The target is a GNAT family N-acetyltransferase from Thermoprotei.

Target sequence: MTEVVRRGSVYYVRFSDGSKAYLAFEIEGNVMKLLETYTPPRYRGKGYAKLLVERAIRDAKAQGLKVYPVCSYAVYYFIKNPSERDVLVSPLPGMSDEELEKLFKERIKEERQRKA

Starting antibody Fv, with each chain numbered sequentially: VH: EVQLVESGGGLVQPGGSLRLSCAASGYSILFRDTHWVRQAPGKGLEWVGMIDLIPKSKRFNPNFKDRFTISADTSKNTAYLQMNSLRAEDTAVYYCATINLVSRFLGYWGQGTLVTVSS VL: DIQMTQSPSSLSASVGDRVTITCKSSQSLLYPGDEKNRLAWYQQKPGKAPKLLIYWASNLESGVPSRFSGSGSGTDFTLTISSLQPEDFATYYCQQSFSKPLTFGQGTKVEIK

Folding the sequences together gives this model.
Amino acid sequence: MTEVVRRGSVYYVRFSDGSKAYLAFEIEGNVMKLLETYTPPRYRGKGYAKLLVERAIRDAKAQGLKVYPVCSYAVYYFIKNPSERDVLVSPLPGMSDEELEKLFKERIKEERQRKA
Amino acid sequence: EVQLVESGGGLVQPGGSLRLSCAASGYSILFRDTHWVRQAPGKGLEWVGMIDLIPKSKRFNPNFKDRFTISADTSKNTAYLQMNSLRAEDTAVYYCATINLVSRFLGYWGQGTLVTVSS
Amino acid sequence: DIQMTQSPSSLSASVGDRVTITCKSSQSLLYPGDEKNRLAWYQQKPGKAPKLLIYWASNLESGVPSRFSGSGSGTDFTLTISSLQPEDFATYYCQQSFSKPLTFGQGTKVEIK
């Protein structure tokens, strides 16, 4: 069973081959910002990014923090899980699916610029 | 397309006040930091401060925090730099800038507005 | 405050030359959480706003030519232009984002010999 570990400002899962999936975050005031997710290619599509985001949400709730999804996967998570949106920092809980999809596309576009 | 346009620069006497505007387009200032950076003639770059709206937070270079303030109007997608008690050494080109969402460094800049503080 | 010291303050070079600019911070810029150095390099041409070239010390910004590279970690960083082109005559700044206030090096002006 794979365990999510927190070290400083990163949640991660370590794999037997020595690689890691991770979620980098920052806390500012009462807001946890979910900044970057990464899953190694051989472990993609197996739910590790979801596991990391869900651990961050549990910890944010336990600490009385709101969540701000910055990276594209974190935005995508809340598009697919509307019941979790009340943890989001205002005004995000009141945003429509269309507004969140626009935000997701903006984040994806800037993330993809790195491949050039 | 992300763009920023500064305005409001000009000539002002020492002790005076001036408000600069940073009109943003192609993104919402609600979701990205707005930074002000200045450059005196022939000199290097100096960070003035920033505003983040989620959570609401303002940070300033200590050299300016008692004289300068930063505000934002999300309905106009515009940030402001209010400069008070201006001095000759505040003469500079003032840039506004925002972050690239991935690197979180200042990837987008306006072209700057000149402030001249002179008697 | 984190102080950033660039060297040299200026240099003269010819097209085709290899150019090296150094930047030293008064404390480590290596962020323990993600192990990325909070160091960027900017290019500024006269009358223009700065342009981001390098982020996290060594990552090339999109659209920046491959002749630009960054290296270093902790407190010592280097920007290298492998073969100087006419459009590279500009002033270069390093900048730290490890802590606020954000601080820049004093700049390095690269001029035609």
């Amino acid at each position: 069973m794979t365990e999510v570990v927190r070290r400083g400002s990163v949640y991660y899962v370590r794999f037997s081959d020595g690689s890691k999936a991770y979620l980098a975050f920052e806390i500012e005031g009462n807001v946890m910002k979910l900044l970057e997710t990464y899953t190694p290619p051989r472990y993609r599509g197996k739910g590790y990014a979801k596991l990391l985001v869900e651990r961050a949400i549990r910890d944010a709730k336990a600490q009385g923090l709101k969540v701000y999804p910055v990276c594209s996967y974190a935005v995508y998570y809340f598009i697919k899980n509307p019941s979790e949106r009340d943890v989001l920092v205002s005004p995000l809980p009141g945003m429509s699916d269309e507004e969140l999809e626009k935000l997701f596309k903006e984040r994806i576009k800037e993330e993809r610029q790195r491949k050039a | 397309e992300v763009q920023l346009v500064e305005s409001g620069g000009g000539l002002v006497q020492p002790g005076g006040s001036l408000r600069l505007s940073c009109a943003a387009s192609g993104y919402s200032i609600l979701f990205r930091d707005t930074h002000w950076v200045r450059q005196a003639p022939g000199k290097g770059l100096e960070w003035v401060g920033m505003i983040d709206l989620i959570p609401k937070s303002k940070r300033f270079n200590p050299n300016f925090k008692d004289r300068f303030t930063i505000s934002a109007d999300t309905s106009k997608n515009t940030a402001y730099l209010q400069m008070n008690s201006l001095r000759a050494e505040d003469t500079a080109v003032y840039y506004c800038a925002t972050i690239n969402l991935v690197s979180r460094f200042l990837g987008y800049w306006g072209q700057g507005t000149l402030v001249t503080v002179s008697s | 405050d984190i102080q950033m010291t660039q060297s040299p303050s200026s240099l003269s070079a010819s097209v085709g030359d290899r150019v090296t600019i150094t930047c030293k911070s008064s404390q480590s810029l290596l962020y323990p959480g993600d192990e990325k150095n909070r160091l960027a390099w900017y290019q500024q041409k006269p009358g223009k706003a700065p342009k981001l070239l390098i982020y996290w010390a060594s990552n090339l910004e999109s659209g920046v030519p491959s002749r630009f590279s960054g290296s270093g970690s902790g407190t010592d960083f280097t920007l290298t232009i492998s073969s100087l082109q006419p459009e590279d005559f500009a002033t270069y700044y390093c900048q730290q984002s490890f802590s606020k206030p954000l601080t820049f090096g004093q700049g390095t002006k690269v001029e035609i010999k």

All structures and binding outcomes here come from computation, and none has been measured.

The first design changes heavy asparagine 100 to aspartate, and its predicted binding is far weaker than that of the starting antibody, which remains the incumbent. In CDR-H3, Asn100 hydrogen bonds to Arg114 on a target helix. Aspartate might seem a natural partner for arginine, but the target's Glu110 is also nearby and could repel it. The variant has no reliable pose in which to check this.

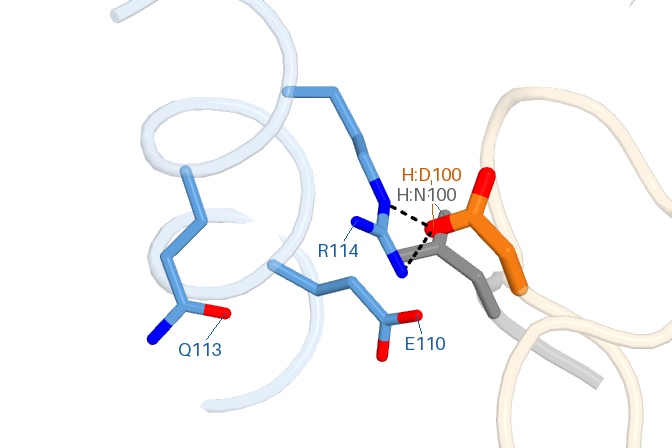
Heavy asparagine 100 to aspartate near Glu110, Gln113 and Arg114, with the old side chain gray, the new one orange and target residues blue. Only one of the repeated predictions is pictured each time, with dashes for its possible hydrogen bonds; some don't hold up in repeat predictions, and the text doesn't count them.

Incorporating heavy isoleucine 54 to proline together with light glycine 33 to phenylalanine is predicted to reduce affinity sharply. Ile54, in CDR-H2, rests against the target's Tyr68 and Val89 and makes a backbone hydrogen bond to its Lys33. Gly33, in CDR-L1, only grazes target Ser9 and Val10. Proline constrains the backbone and phenylalanine needs room, but with no dependable model of the complex, neither can be singled out.

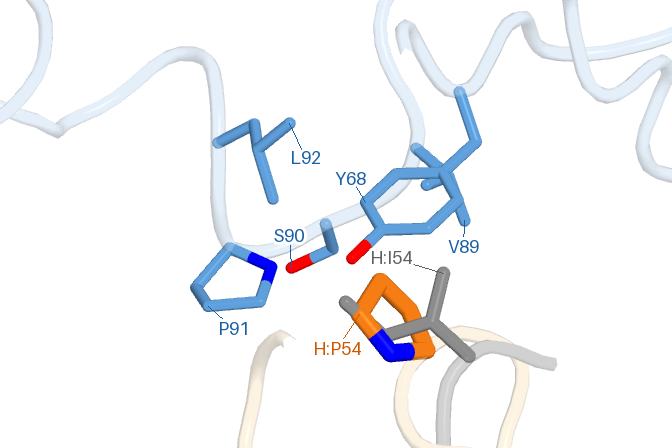
Heavy isoleucine 54 to proline beside the target's Tyr68, Val89 and Pro91.

Relative to the incumbent, light tyrosine 31 to lysine seems to favor complex formation in the model, and this design becomes the incumbent. The CDR-L1 tyrosine lies against Ser9 in a target loop, whereas the lysine finds no lasting partner. Light Tyr55 also loses its hydrogen bond to target Arg114. These losses do not explain the gain.

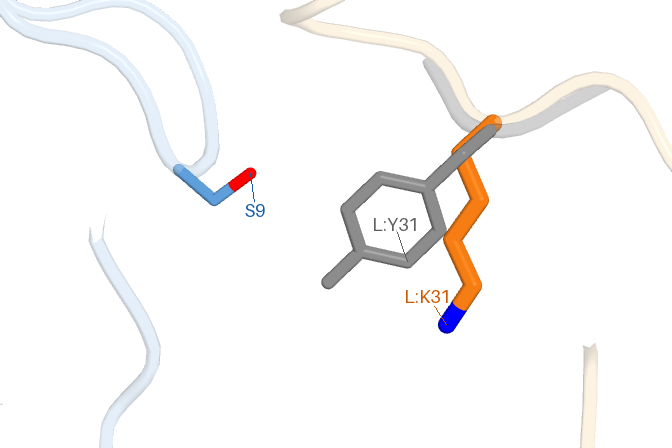
Light tyrosine 31 to lysine next to the target's Ser9.

Heavy tyrosine 108 to valine gives weaker predicted binding than the incumbent. This CDR-H3 tyrosine both packs against and hydrogen bonds to target Glu110, and the short, nonpolar valine does neither. Heavy Arg32 loses its salt bridge to Glu106, while heavy Val102 trades Glu111 and Arg114 for Glu36. Heavy Arg104 gains a salt bridge to the target's Glu26, but that apparently cannot make up for the looser hold on the helix.

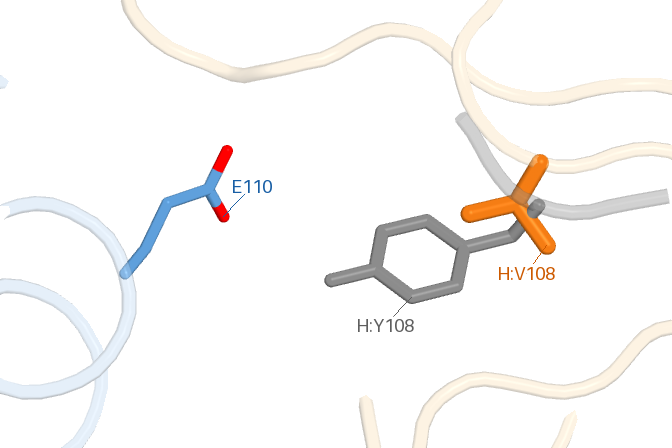
Heavy tyrosine 108 to valine beside the target's Glu110.

Combining heavy asparagine 100 to threonine with light glycine 33 to serine is expected to lower affinity greatly. In the incumbent, Asn100 hydrogen bonds to and leans on target Arg114, while Gly33 just brushes target Arg7 and Val10. Threonine branches close to the backbone and may fit poorly where asparagine sits, but no trustworthy pose emerges, and this design alone cannot separate the edits.

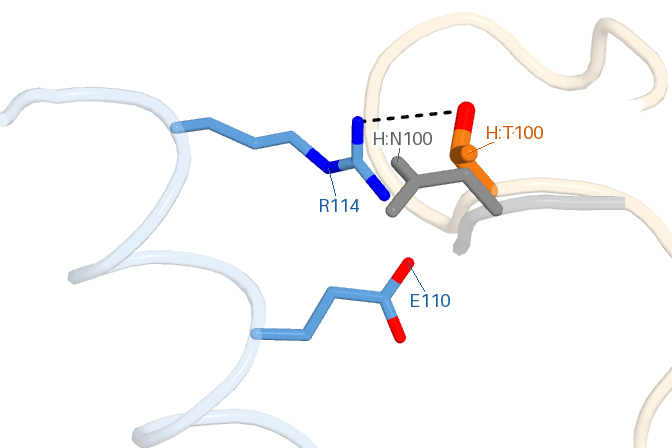
Heavy asparagine 100 to threonine near the target's Glu110 and Arg114.

Against the incumbent, heavy aspartate 52 to tyrosine with heavy isoleucine 54 to alanine appears to disfavor the modelled complex. Asp52, in CDR-H2, forms a salt bridge with target Lys33, although it sits close to the like-charged Glu28. Tyrosine hardly reaches that lysine. Ala54 still meets Tyr68 but gives up Val89 and the backbone bond to Lys33, and heavy Pro55 shifts from Glu28 to Val89. Lost charge pairing, thinner packing or both could be responsible.

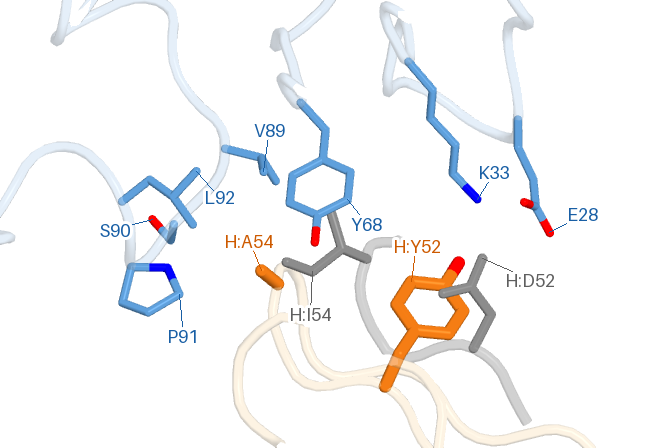
Heavy aspartate 52 to tyrosine and isoleucine 54 to alanine among the target's Glu28, Lys33, Tyr68 and Val89.

Heavy asparagine 100 to lysine, set against the incumbent, is computed to bind more weakly. The lysine abandons target Arg114, whose charge it shares, and makes only glancing contact with Glu110. Heavy Ile54 picks up the target's Pro91, but heavy Pro55 leaves Glu28 and heavy Val102 leaves Glu111. With either charge faring worse, the position seems to prefer a neutral side chain of particular shape.

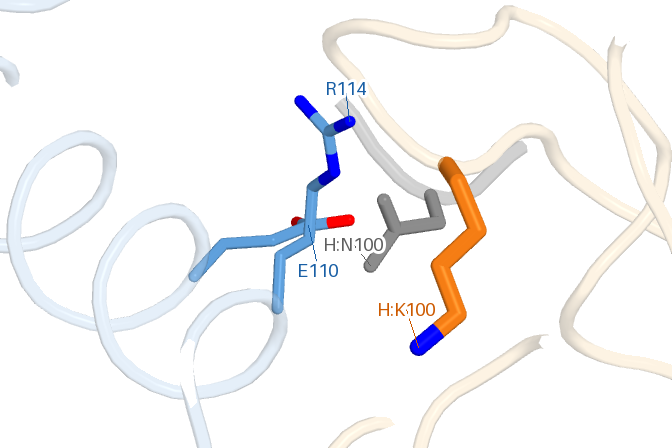
Heavy asparagine 100 to lysine near the target's Glu110 and Arg114.

Introducing heavy serine 57 to threonine and light lysine 36 to arginine is predicted to boost affinity, and both edits pass into the new incumbent. In CDR-H2, Thr57 lacks the hydrogen bond that serine makes to target Glu28. In CDR-L1, Arg36 keeps the lysine's salt bridge to target Glu36 and adds a hydrogen bond to Tyr22. Arginine's broad guanidinium group can serve several partners at once, a plausible source of the gain, though neither edit is tested alone.

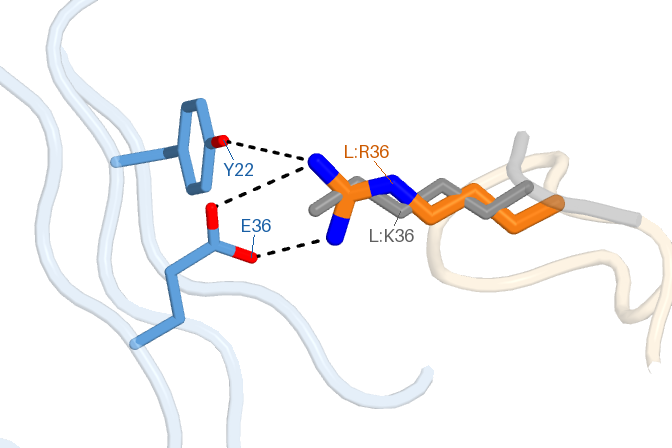
Light lysine 36 to arginine with the target's Tyr22 and Glu36.

Compared with the incumbent, heavy asparagine 100 to serine seems to make the predicted complex less favorable. Serine still hydrogen bonds to target Arg114, so the contacts offer no clear reason. Taken with the aspartate, threonine and lysine designs, this suggests that asparagine's length and amide geometry matter beyond simply supplying a hydrogen bond.

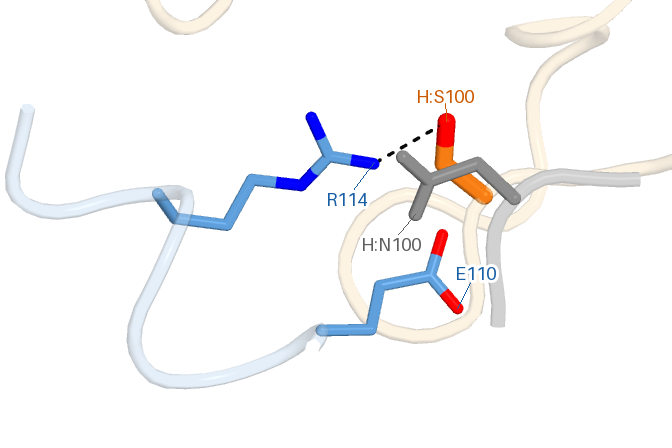
Heavy asparagine 100 to serine near the target's Glu110 and Arg114.

For heavy arginine 32 to histidine, modelled binding is weaker than the incumbent's. Arg32 extends from CDR-H1 to form salt bridges with Glu106 and Glu110, a turn apart on the target helix. Histidine, shorter and mostly uncharged, manages only a hydrogen bond to Glu110. Heavy Tyr108 also loses Glu110, and heavy Phe31 loses target Leu92, so the arginine probably helps seat its neighbors too.

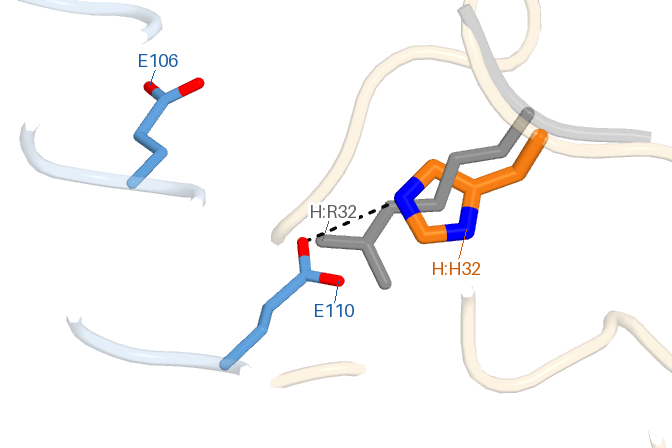
Heavy arginine 32 to histidine facing the target's Glu106 and Glu110.

Adding heavy proline 55 to lysine along with heavy leucine 101 to arginine is expected to cut affinity severely. Pro55, in CDR-H2, sits against target Glu28 and Val31. Leu101, in CDR-H3, lies along target Arg107 and Glu110 and hydrogen bonds to the latter through its backbone. An arginine there could be repelled by Arg107, but the binding mode is too uncertain to show this or to apportion the loss.

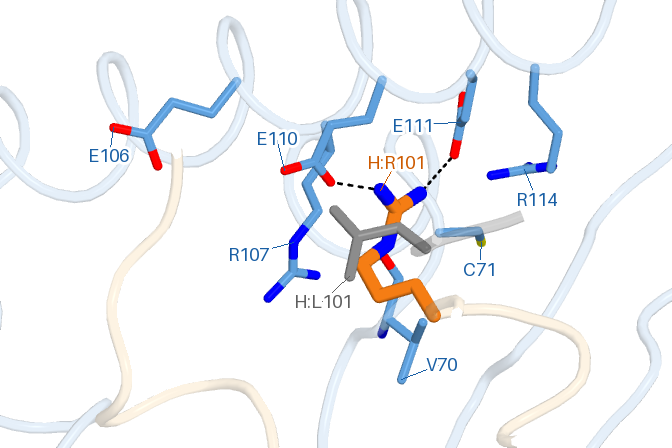
Heavy leucine 101 to arginine near the target's Arg107, Glu110 and Glu111.

Relative to the incumbent, heavy proline 55 to threonine appears to favor the computed complex by a large margin, making this design the incumbent. Threonine keeps the packing against Glu28 and Val31 on the target's strands. Heavy Asp52 is no longer close to Glu28, although heavy Ile54 loses its backbone bond to target Lys33. One reading is that replacing the rigid proline with a compact residue lets the loop relax and eases the repulsion between acids.

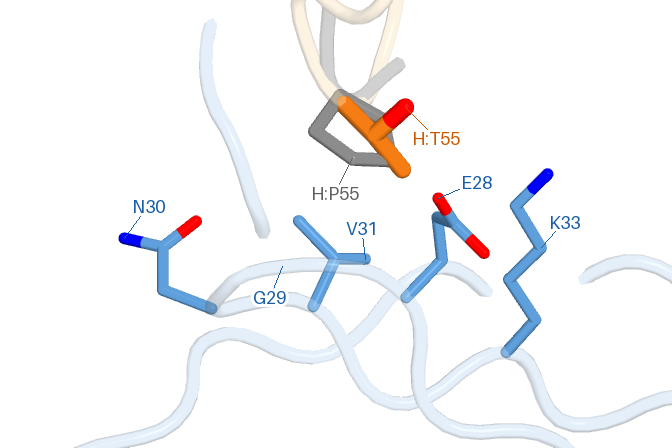
Heavy proline 55 to threonine beside the target's Glu28, Val31 and Lys33.

Heavy phenylalanine 31 to asparagine plus heavy threonine 55 to histidine yields far weaker predicted binding than the incumbent. Phe31, in CDR-H1, nestles among the target's Tyr68, Leu92, Met95 and Leu103, with a backbone hydrogen bond to Tyr68. A small polar amide is a poor match for that hydrophobic patch, and histidine may crowd Thr55's place against Glu28 and Val31. Either could contribute, and the model settles on no convincing pose.

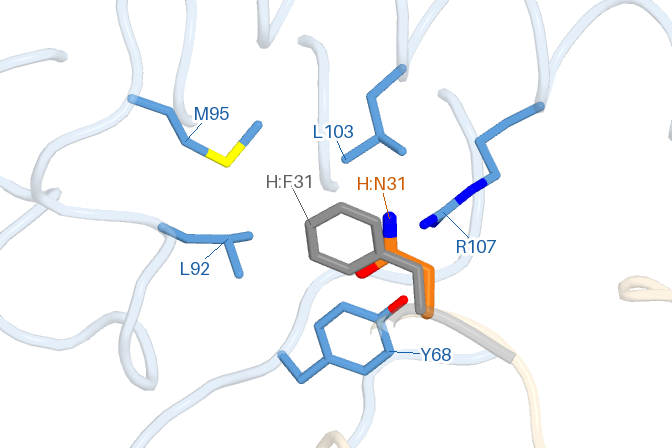
Heavy phenylalanine 31 to asparagine, laid onto the earlier design's pose, among the target's Tyr68, Leu92, Met95 and Leu103.

Incorporating light glycine 33 to valine is predicted to reduce affinity. Glycine merely skims the target's Arg7, Ser9 and Val10, while valine presses against Ser9 and Val10. Heavy Asn100 gains a hydrogen bond to Glu110 and light Tyr55 one to the backbone of Arg114, while light Ser62 loses its bond to the backbone of Gln113. The added contact does not account for the result, and the loop may simply accommodate bulk poorly.

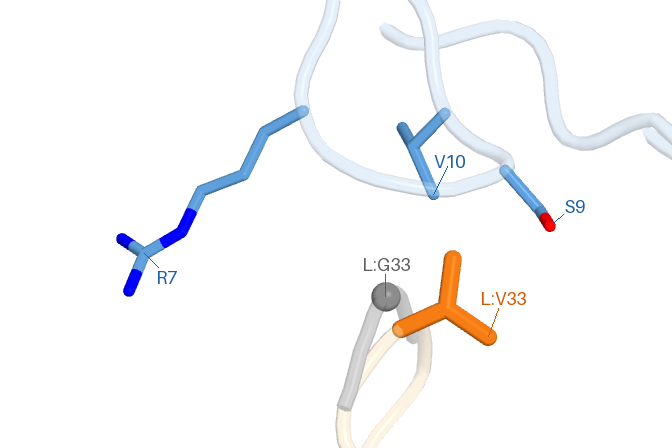
Light glycine 33 to valine near the target's Arg7, Ser9 and Val10.

Light aspartate 34 to asparagine seems to leave modelled complex formation essentially unaffected, and the incumbent stays. This CDR-L1 aspartate scarcely meets target Val10, and the asparagine packs against it. Neither the charge nor the extra contact appears to count for much here.

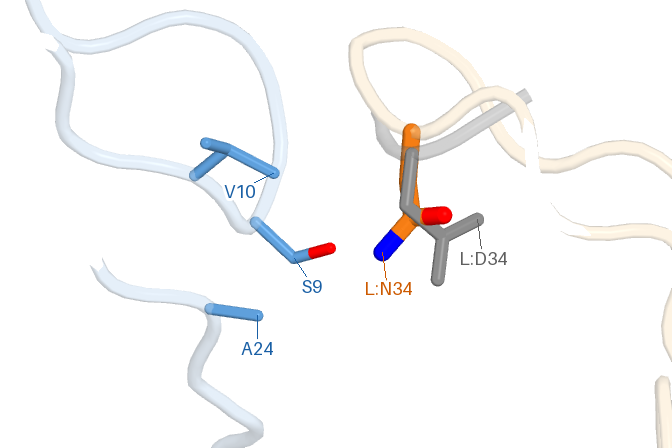
Light aspartate 34 to asparagine near the target's Ser9 and Val10.

Light glycine 33 to serine is about equivalent to the incumbent in predicted binding and is not carried forward. Serine packs against and hydrogen bonds to target Ser9, which glycine only skirts, yet brings no clear benefit. Its tolerance here suggests that heavy Thr100 drove the loss when the two were paired, although the background has since changed.

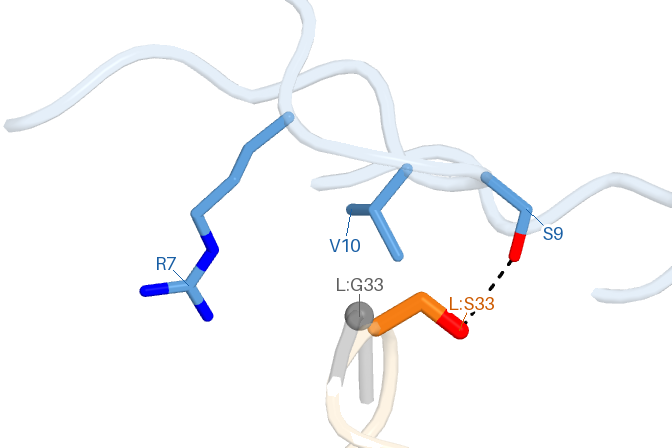
Light glycine 33 to serine near the target's Arg7, Ser9 and Val10.

The best design overall carries light tyrosine 31 to lysine, light lysine 36 to arginine, heavy serine 57 to threonine and heavy proline 55 to threonine. It has a confidently modelled interface and is predicted to bind far better than the starting antibody.

Final sequence: VH: EVQLVESGGGLVQPGGSLRLSCAASGYSILFRDTHWVRQAPGKGLEWVGMIDLITKTKRFNPNFKDRFTISADTSKNTAYLQMNSLRAEDTAVYYCATINLVSRFLGYWGQGTLVTVSS VL: DIQMTQSPSSLSASVGDRVTITCKSSQSLLKPGDERNRLAWYQQKPGKAPKLLIYWASNLESGVPSRFSGSGSGTDFTLTISSLQPEDFATYYCQQSFSKPLTFGQGTKVEIK

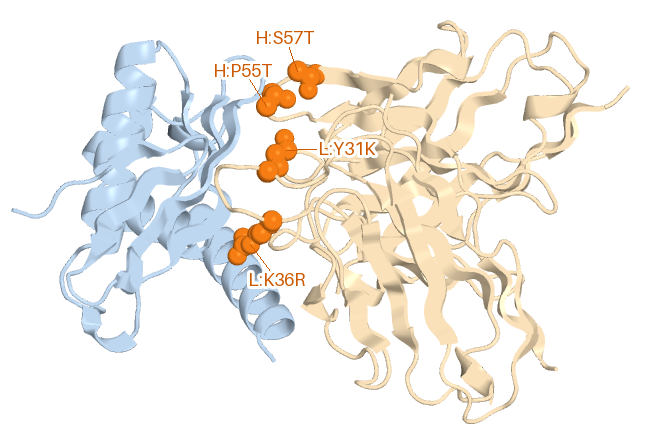
The whole final complex, with the target pale blue, the binder pale orange and side chains that differ from the start as orange spheres.

The predictions favor a binder that holds the target's helix from Glu106 to Arg114 with well-matched side chains: a long cation at heavy 32 for Glu106 and Glu110, tyrosine at heavy 108 for Glu110, and asparagine at heavy 100 for Arg114. Heavy Leu101 and Val102 pack along this helix, and light Glu61 pairs with Arg114. Heavy Phe31 and Ile54 supply hydrophobic bulk around the target's Tyr68, although the edits that argue for keeping them, and Leu101, all come in pairs.

On the target's strands, the predictions favor a compact threonine at heavy 55 and complementary charges. In the final model, heavy Asp52 pairs with target Lys33, heavy Arg59 with Glu28, light Arg36 with Glu36 and light Glu35 with Arg7. Near target Ser9 and Val10, they favor lysine over tyrosine at light 31 and a small residue at light 33, and extra contact there brings no computed gain. The edits they warn against are those that replace heavy Asn100, shorten the side chains reaching Glu106 and Glu110, or add bulk at light 33.